Side-chain changes in a minibinder against a bacterial YdhG-like protein

The site on this bacterial YdhG-like domain-containing protein posed a problem of mixed chemistry. Its strands and loops set aromatic and aliphatic side chains beside charges of both signs, so a binder had to cover greasy surface while accommodating groups that prefer water. All structures and binding effects here were computed, not measured, and may be mistaken.

Target sequence: MMKTSTPAESPDAYVASLSGWQRRQVEALRAAVHEAAPFREEVKWGHLVFFSNGPVLLVRAEETRVLFGFWRGRRLRGIEPRLKGGGKYEMATLHLGPETPLSRDTVIALVKEAAALAATLGDATRVGAS

Starting minibinder, 74 residues: QEYESYLTEEDMDEIYNFMVSNGYRKATKEVFEKVKRFARENLGVSDEIFDDVEESFDFDKDTASLLYALMLSR

Backbone model:
């Protein structure tokens, strides 16, 4: 783990700064995300963020959980009902502990649909009206 | 009715850069208020987003956690 608050320079550096079960989960998610769809991957805002027509999903390790969040996550609840939204907007996140079950096939399904939504609807942070 | 993300990518960048450039590592109540003021005064981001987050935010978390919470609230 890095000793400073300086943001990681790259996704590889971010993952290298992690340890324990969080690192293993982040590695698994990262691999499944890249298998599911092509993304530009960056470290932004303190997270791994995957872009395809704007931000699509994020992965973030915390001391007690790993966050797997989707900018249009409310639309993905049919695939994963545990996605937890904030207020009335579309962003929703799955909170993973060390023993939370989540199959690789489910991750791939979520990510493929999220990428398809971005392709159809555009940048989630900039889409204004109909 | 369609809803937009209230924070644009640029808003998120500016808020994060503000926190990093000031050396804020923990999102204490004091830091939270400074970020809220910065966002209102420089980005036109409504206090409402911050007020919604404040109801449940753990002020012992790091500043990246604050930005994550703001993304959720929109």
């Amino acid at each position: 783990m890095m000793k400073t608050s300086t943001p990681a320079e790259s996704p590889d550096a971010y993952v290298a700064s992690l340890s324990g079960w969080q690192r293993r989960q982040v590695e698994a998610l990262r691999a499944a995300v890249h298998e599911a769809a092509p993304f530009r991957e960056e470290v932004k805002w303190g997270h791994l963020v995957f872009f395809s027509n704007g931000p699509v999903l994020l992965v973030r390790a915390e001391e007690t959980r790993v966050l797997f969040g989707f900018w249009r996550g409310r639309r993905l609840r049919g695939i994963e009902p545990r996605l937890k939204g904030g207020g009335k907007y579309e962003m929703a996140t799955l909170h993973l502990g060390p023993e939370t079950p989540l199959s690789r096939d489910t991750v791939i399904a979520l990510v493929k649909e999220a990428a398809a939504l971005a392709a159809t609807l555009g940048d989630a942070t900039r889409v204004g009206a109909s | 009715q369609e809803y937009e993300s209230y924070l644009t990518e640029e808003d998120m960048d500016e808020i994060y850069n503000f926190m990093v450039s000031n050396g804020y590592r923990k999102a204490t109540k004091e830091v939270f208020e400074k970020v809220k003021r910065f966002a209102r005064e420089n980005l036109g981001v409504s206090d409402e987003i911050f007020d919604d987050v404040e109801e449940s935010f753990d002020f012992d978390k790091d500043t990246a956690s604050l930005l994550y919470a703001l993304m959720l609230s929109r």

Each variant was made from and compared with the reference, meaning the best design at that point, initially the starting minibinder.

1. The changes p.Glu10Pro + p.Asp13Ser lay in binder helix 1. Glu10 had no lasting contact, while Asp13 formed a salt bridge with target Lys44 and a hydrogen bond to target Trp45. With both introduced, engagement was predicted to be severely impaired. No reliable pose emerged. Losing the aspartate's bonds or disturbing the helix with proline could each have been responsible.

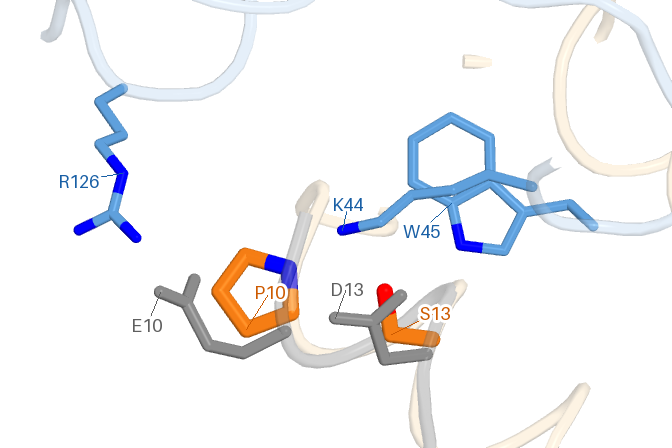
Changes p.Glu10Pro + p.Asp13Ser on the reference pose near target Lys44, Trp45 and Arg126, with old side chains gray, new ones orange and target residues blue. These views use one predicted model apiece and draw its polar contacts as dashes; the text follows the consensus of the predictions, so the two can differ.

2. In p.Glu4Ser + p.Arg74Gln, both positions were in binder loops: Glu4 rested on target Val127, and Arg74 grazed target Tyr89. The pair improved modelled binding and became the reference. Ser4 held no regular contact, Gln74 made a backbone-to-backbone hydrogen bond with Tyr89, and binder Ser65 lost its hydrogen bond to target Arg60. The new bond may have helped, but neither change was tested alone.

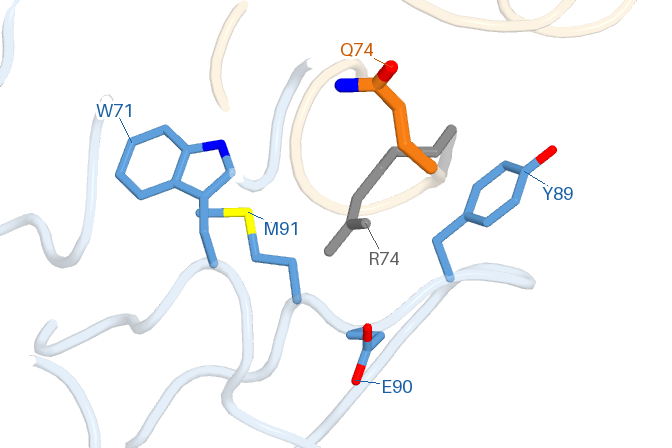
Change p.Arg74Gln beside target Trp71, Tyr89, Glu90 and Met91.

3. The pair p.Glu9Trp + p.Asp13Ile replaced both helix 1 acids that bridged to target Lys44. Glu9 also lay against target Trp45, near the like charge of target Asp123. Predicted binding was far worse than that of the reference. The binder could not be placed with confidence, possibly because hydrophobic side chains offered the lysine no countercharge.

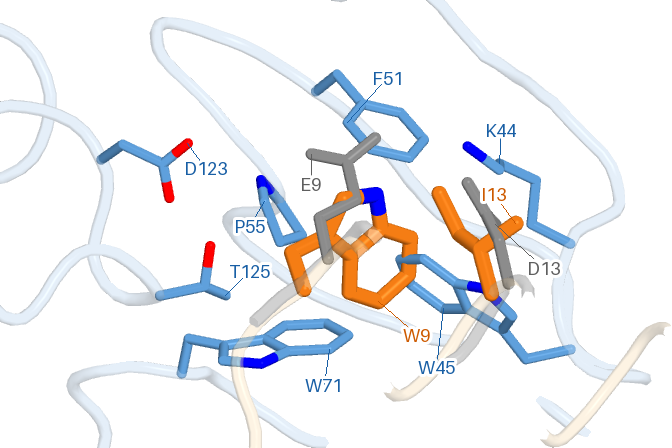
Changes p.Glu9Trp + p.Asp13Ile on the reference pose near target Lys44, Trp45, Phe51 and Asp123.

4. With p.Met12Ile + p.Gln74Arg, the binder gave up a helix 1 methionine touching target Trp45 and the glutamine whose backbone bonded to target Tyr89. All told, the variant was computed to bind about as well as the reference, which was retained. It adopted a different pose, with neither new residue in steady contact. The contacts did not explain the even result.

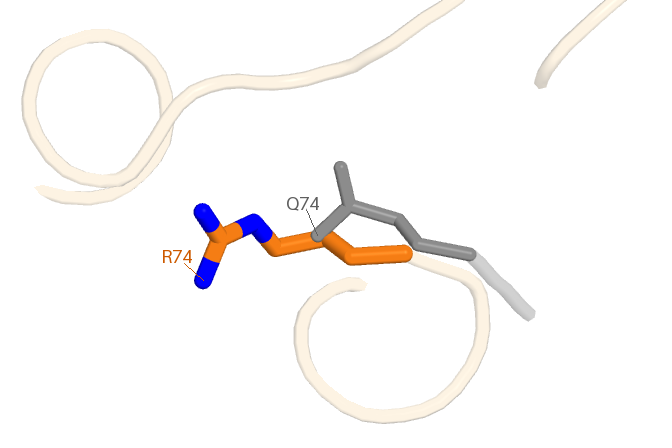
Change p.Gln74Arg, with the reference binder laid onto the variant's pose and no target residue close enough to draw.

5. The changes p.Asp62Ile + p.Gln74Met replaced a loop aspartate paired with target Arg60 and, again, the glutamine bonded to target Tyr89. The computed verdict was a large impairment. The pose shifted, and neither new residue kept hold of the target. Binder Asp52 met Tyr89, while binder Leu67 left target Trp45. The missing salt bridge was a plausible cause, though not an isolated one.

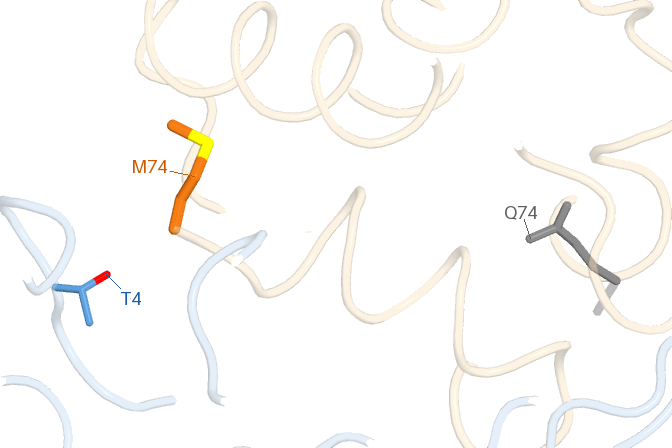
Change p.Gln74Met near target Thr4, with the reference binder laid onto the variant's pose.

6. On its own, p.Asp13Tyr removed the helix 1 carboxylate that engaged target Lys44 and Trp45. Affinity was estimated to be far below that of the reference. No dependable pose was obtained. The position apparently needed a compact acid, whose charge and bonding geometry a bulky, neutral phenol could not reproduce.

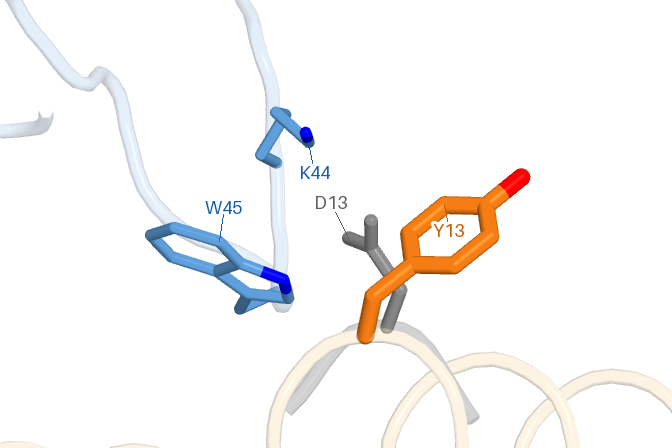
Change p.Asp13Tyr on the reference pose beside target Lys44 and Trp45.

7. The pair p.Glu48Ala + p.Thr63Ile altered binder helices 3 and 4, respectively, at residues with no persistent target contact. Once the binder took them on, its predicted engagement was enhanced, and this variant became the reference. Ala48 and Ile63 also lacked steady partners, so contacts did not account for the gain. An effect on the binder's own fold was conceivable, since alanine favors helices.

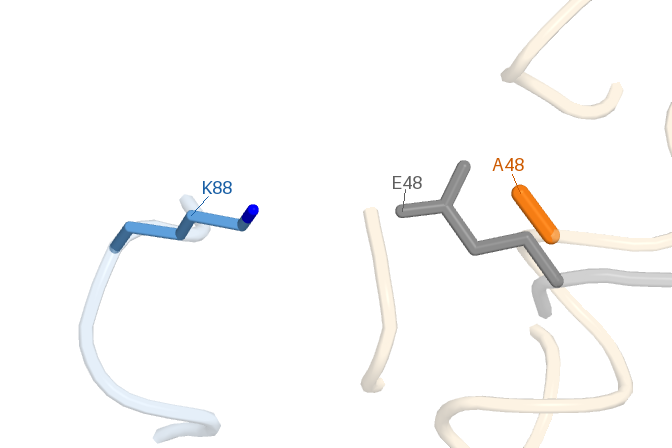
Change p.Glu48Ala with target Lys88.

8. In p.Met71Phe + p.Gln74Arg, the helix 4 methionine had lain against target Trp45 and Trp71, while Gln74 by now only brushed target Tyr89 and Glu90. Together the changes greatly worsened modelled binding. Phe71 touched both tryptophans plus target Leu58 and Met91, and Arg74 leaned on target Thr125 and hydrogen-bonded to its backbone. These added contacts left the loss unexplained, although a rigid ring may have fitted less comfortably than flexible methionine.

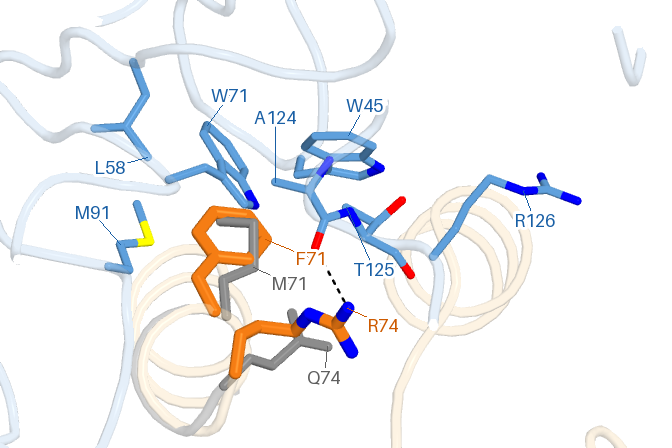
Changes p.Met71Phe + p.Gln74Arg among target Trp45, Leu58, Trp71, Met91 and Thr125.

9. The loop changes p.Arg25His + p.Asp62Trp replaced an arginine resting on target Ser5 and the aspartate bridging to target Arg60. Computed binding was much poorer than that of the reference, and the pose was uncertain. As in variant 5, depriving Arg60 of its acidic partner may have mattered, but a second change again clouded the attribution.

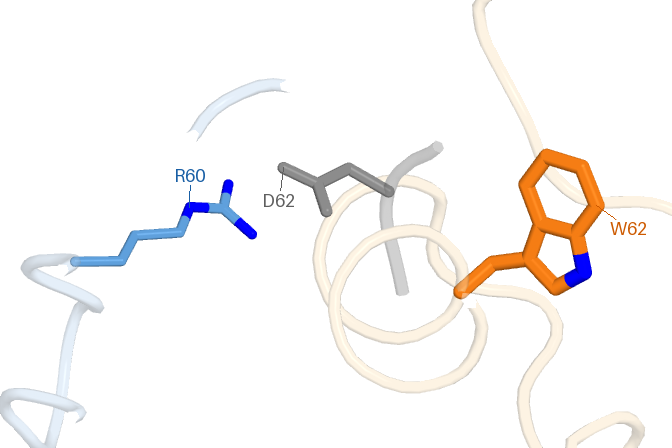
Change p.Asp62Trp on the reference pose beside target Arg60.

10. The single change p.Glu9Asp shortened the helix 1 acid that paired with target Lys44 and sat against target Trp45, near target Asp123. Overall, the variant was predicted to bind far more weakly. Asp9 still touched Trp45, and binder Tyr16 gained contact with target Pro7, but the salt bridge was gone. Since the charge was unchanged, glutamate's extra methylene probably supplied necessary reach.

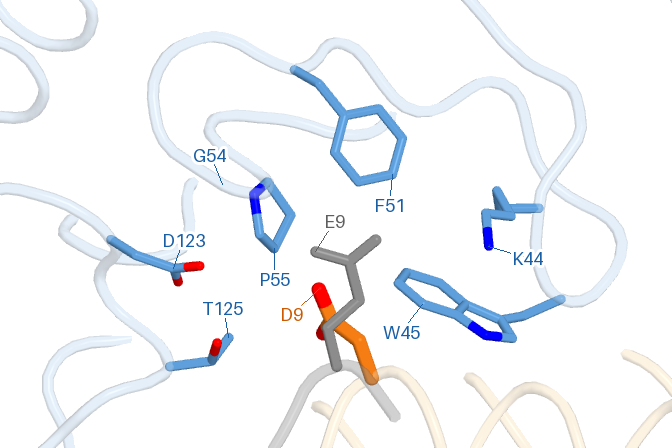
Change p.Glu9Asp near target Lys44, Trp45, Phe51 and Asp123.

11. With p.Glu9Phe + p.Ser73Glu, the same bridging glutamate was exchanged along with a helix 4 serine that skimmed target Tyr89. The predicted verdict was severe impairment. Phe9 lay against target Lys44, Trp45 and Phe51, and Glu73 made glancing contact with target Gly87 and Lys88. Aromatic packing seemed a poor substitute for the ion pair, though Glu73 might also have contributed.

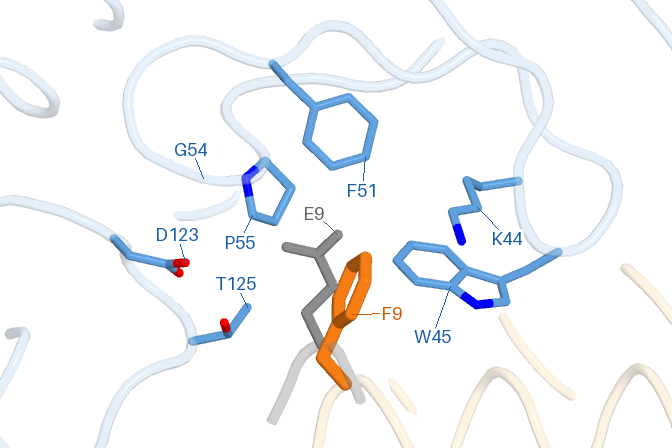
Change p.Glu9Phe beside target Lys44, Trp45 and Phe51.

12. The pair p.Glu9Phe + p.Asp13Trp put rings in place of both helix 1 acids that engaged target Lys44 and Trp45. Estimated affinity was much lower than that of the reference. No trustworthy placement resulted, as in the earlier replacements of Asp13, suggesting that added bulk could not make up for lost charge pairing.

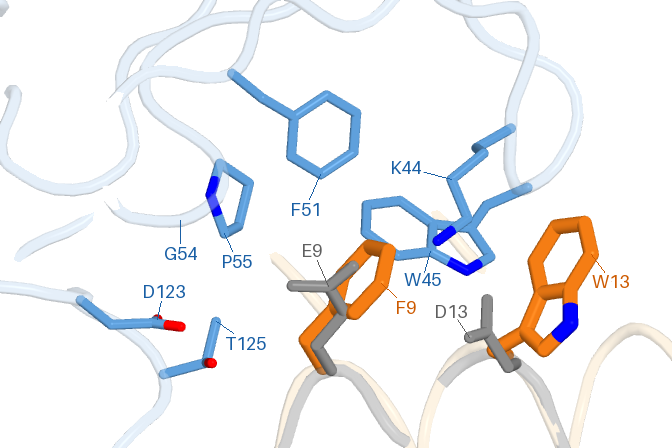
Changes p.Glu9Phe + p.Asp13Trp on the reference pose near target Lys44, Trp45 and Phe51.

13. In helix 4, p.Tyr68Glu replaced a tyrosine that covered target Leu67 and Thr93 and hydrogen-bonded to the latter. Engagement was expected to be impaired. Glu68 kept contact with target Leu67 and formed a salt bridge with target Arg65, but approached the like charge of target Glu62. Binder Met71 traded target Trp45 for target Met91. Repulsion and the loss of the ring and its hydrogen bond likely outweighed the new ion pair.

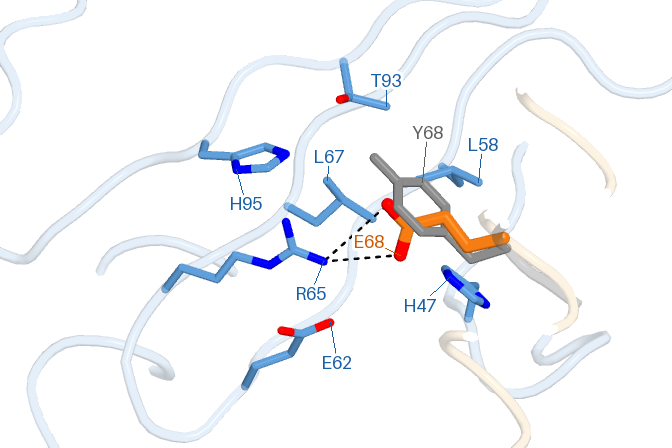
Change p.Tyr68Glu among target Glu62, Arg65, Leu67 and Thr93.

14. The changes p.Leu7Arg + p.Arg25Met fell in binder loops, where Leu7 just reached target Thr125 and Arg25 lay on target Ser5. They sharply worsened predicted binding and left no convincing pose. Such modest contacts offered little explanation. Arg25 had also been replaced in variant 9, so it may have mattered more than its contact suggested.

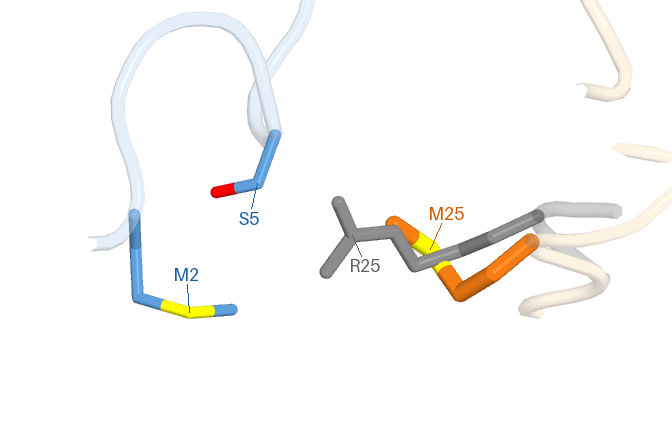
Change p.Arg25Met on the reference pose near target Met2 and Ser5.

15. The pair p.Glu9Asp + p.Leu72Val shortened the glutamate bridging to target Lys44 and a helix 4 leucine touching target Met91. Modelled binding was far worse than that of the reference. Val72 still met Met91, while Asp9 stayed on target Trp45 and near target Asp123 without the salt bridge. Given variant 10, the shorter acid was probably enough to cause the loss.

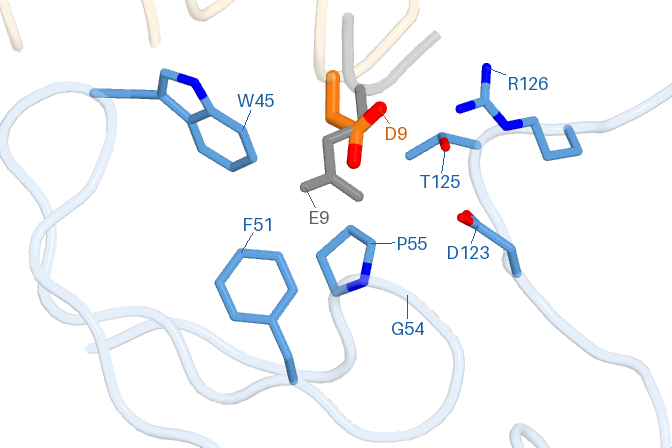
Change p.Glu9Asp near target Trp45, Phe51, Asp123 and Thr125.

16. The single change p.Leu67Met altered a binder helix 4 residue that rested on target Trp45. All told, the variant was predicted to bind more strongly, and it became the reference. Met67 kept the Trp45 contact, and binder Met71 additionally reached target His47 and Met91. The unbranched, flexible side chain may have let this helix face settle more closely.

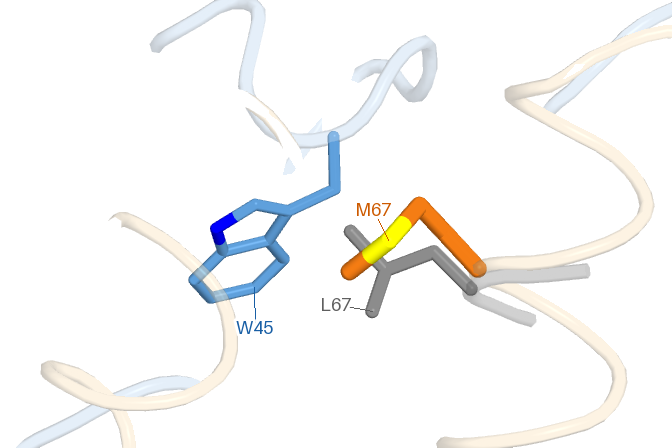
Change p.Leu67Met beside target Trp45.

The best design overall was variant 16, which carried p.Glu4Ser + p.Glu48Ala + p.Thr63Ile + p.Leu67Met + p.Arg74Gln. Its predicted binding ranked far above that of the start, and its interface was modelled with confidence.

Final sequence: QEYSSYLTEEDMDEIYNFMVSNGYRKATKEVFEKVKRFARENLGVSDAIFDDVEESFDFDKDIASLMYALMLSQ

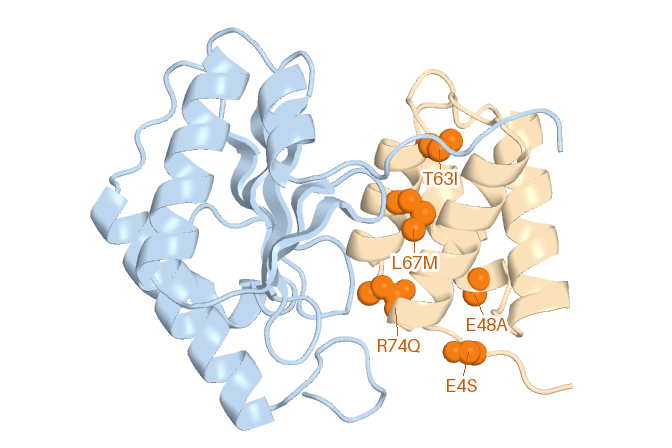
The whole final complex, with the target pale blue, the binder pale orange and side chains that differ from the start as orange spheres.

The predictions favored a binder that surrounded target Trp45 and met the neighboring Lys44 with two acids: glutamate at binder position 9, apparently for its reach, and aspartate at 13. Binder Met12 and Tyr16 also covered Trp45, although their separate contributions were not established. On helix 4, the predictions favored methionine over leucine at 67, and tyrosine over glutamate at 68, where the final design hydrogen-bonded to target Thr93 and His95.

Paired changes gave more tentative support to flexible methionine at binder position 71, to aspartate at 62 opposite target Arg60, and to keeping binder Arg25. The computed outcomes argued against shortening Glu9, replacing either partner of Lys44 with a neutral side chain, or placing an acid near target Glu62. Extra aromatic contacts were no assurance of better predicted binding.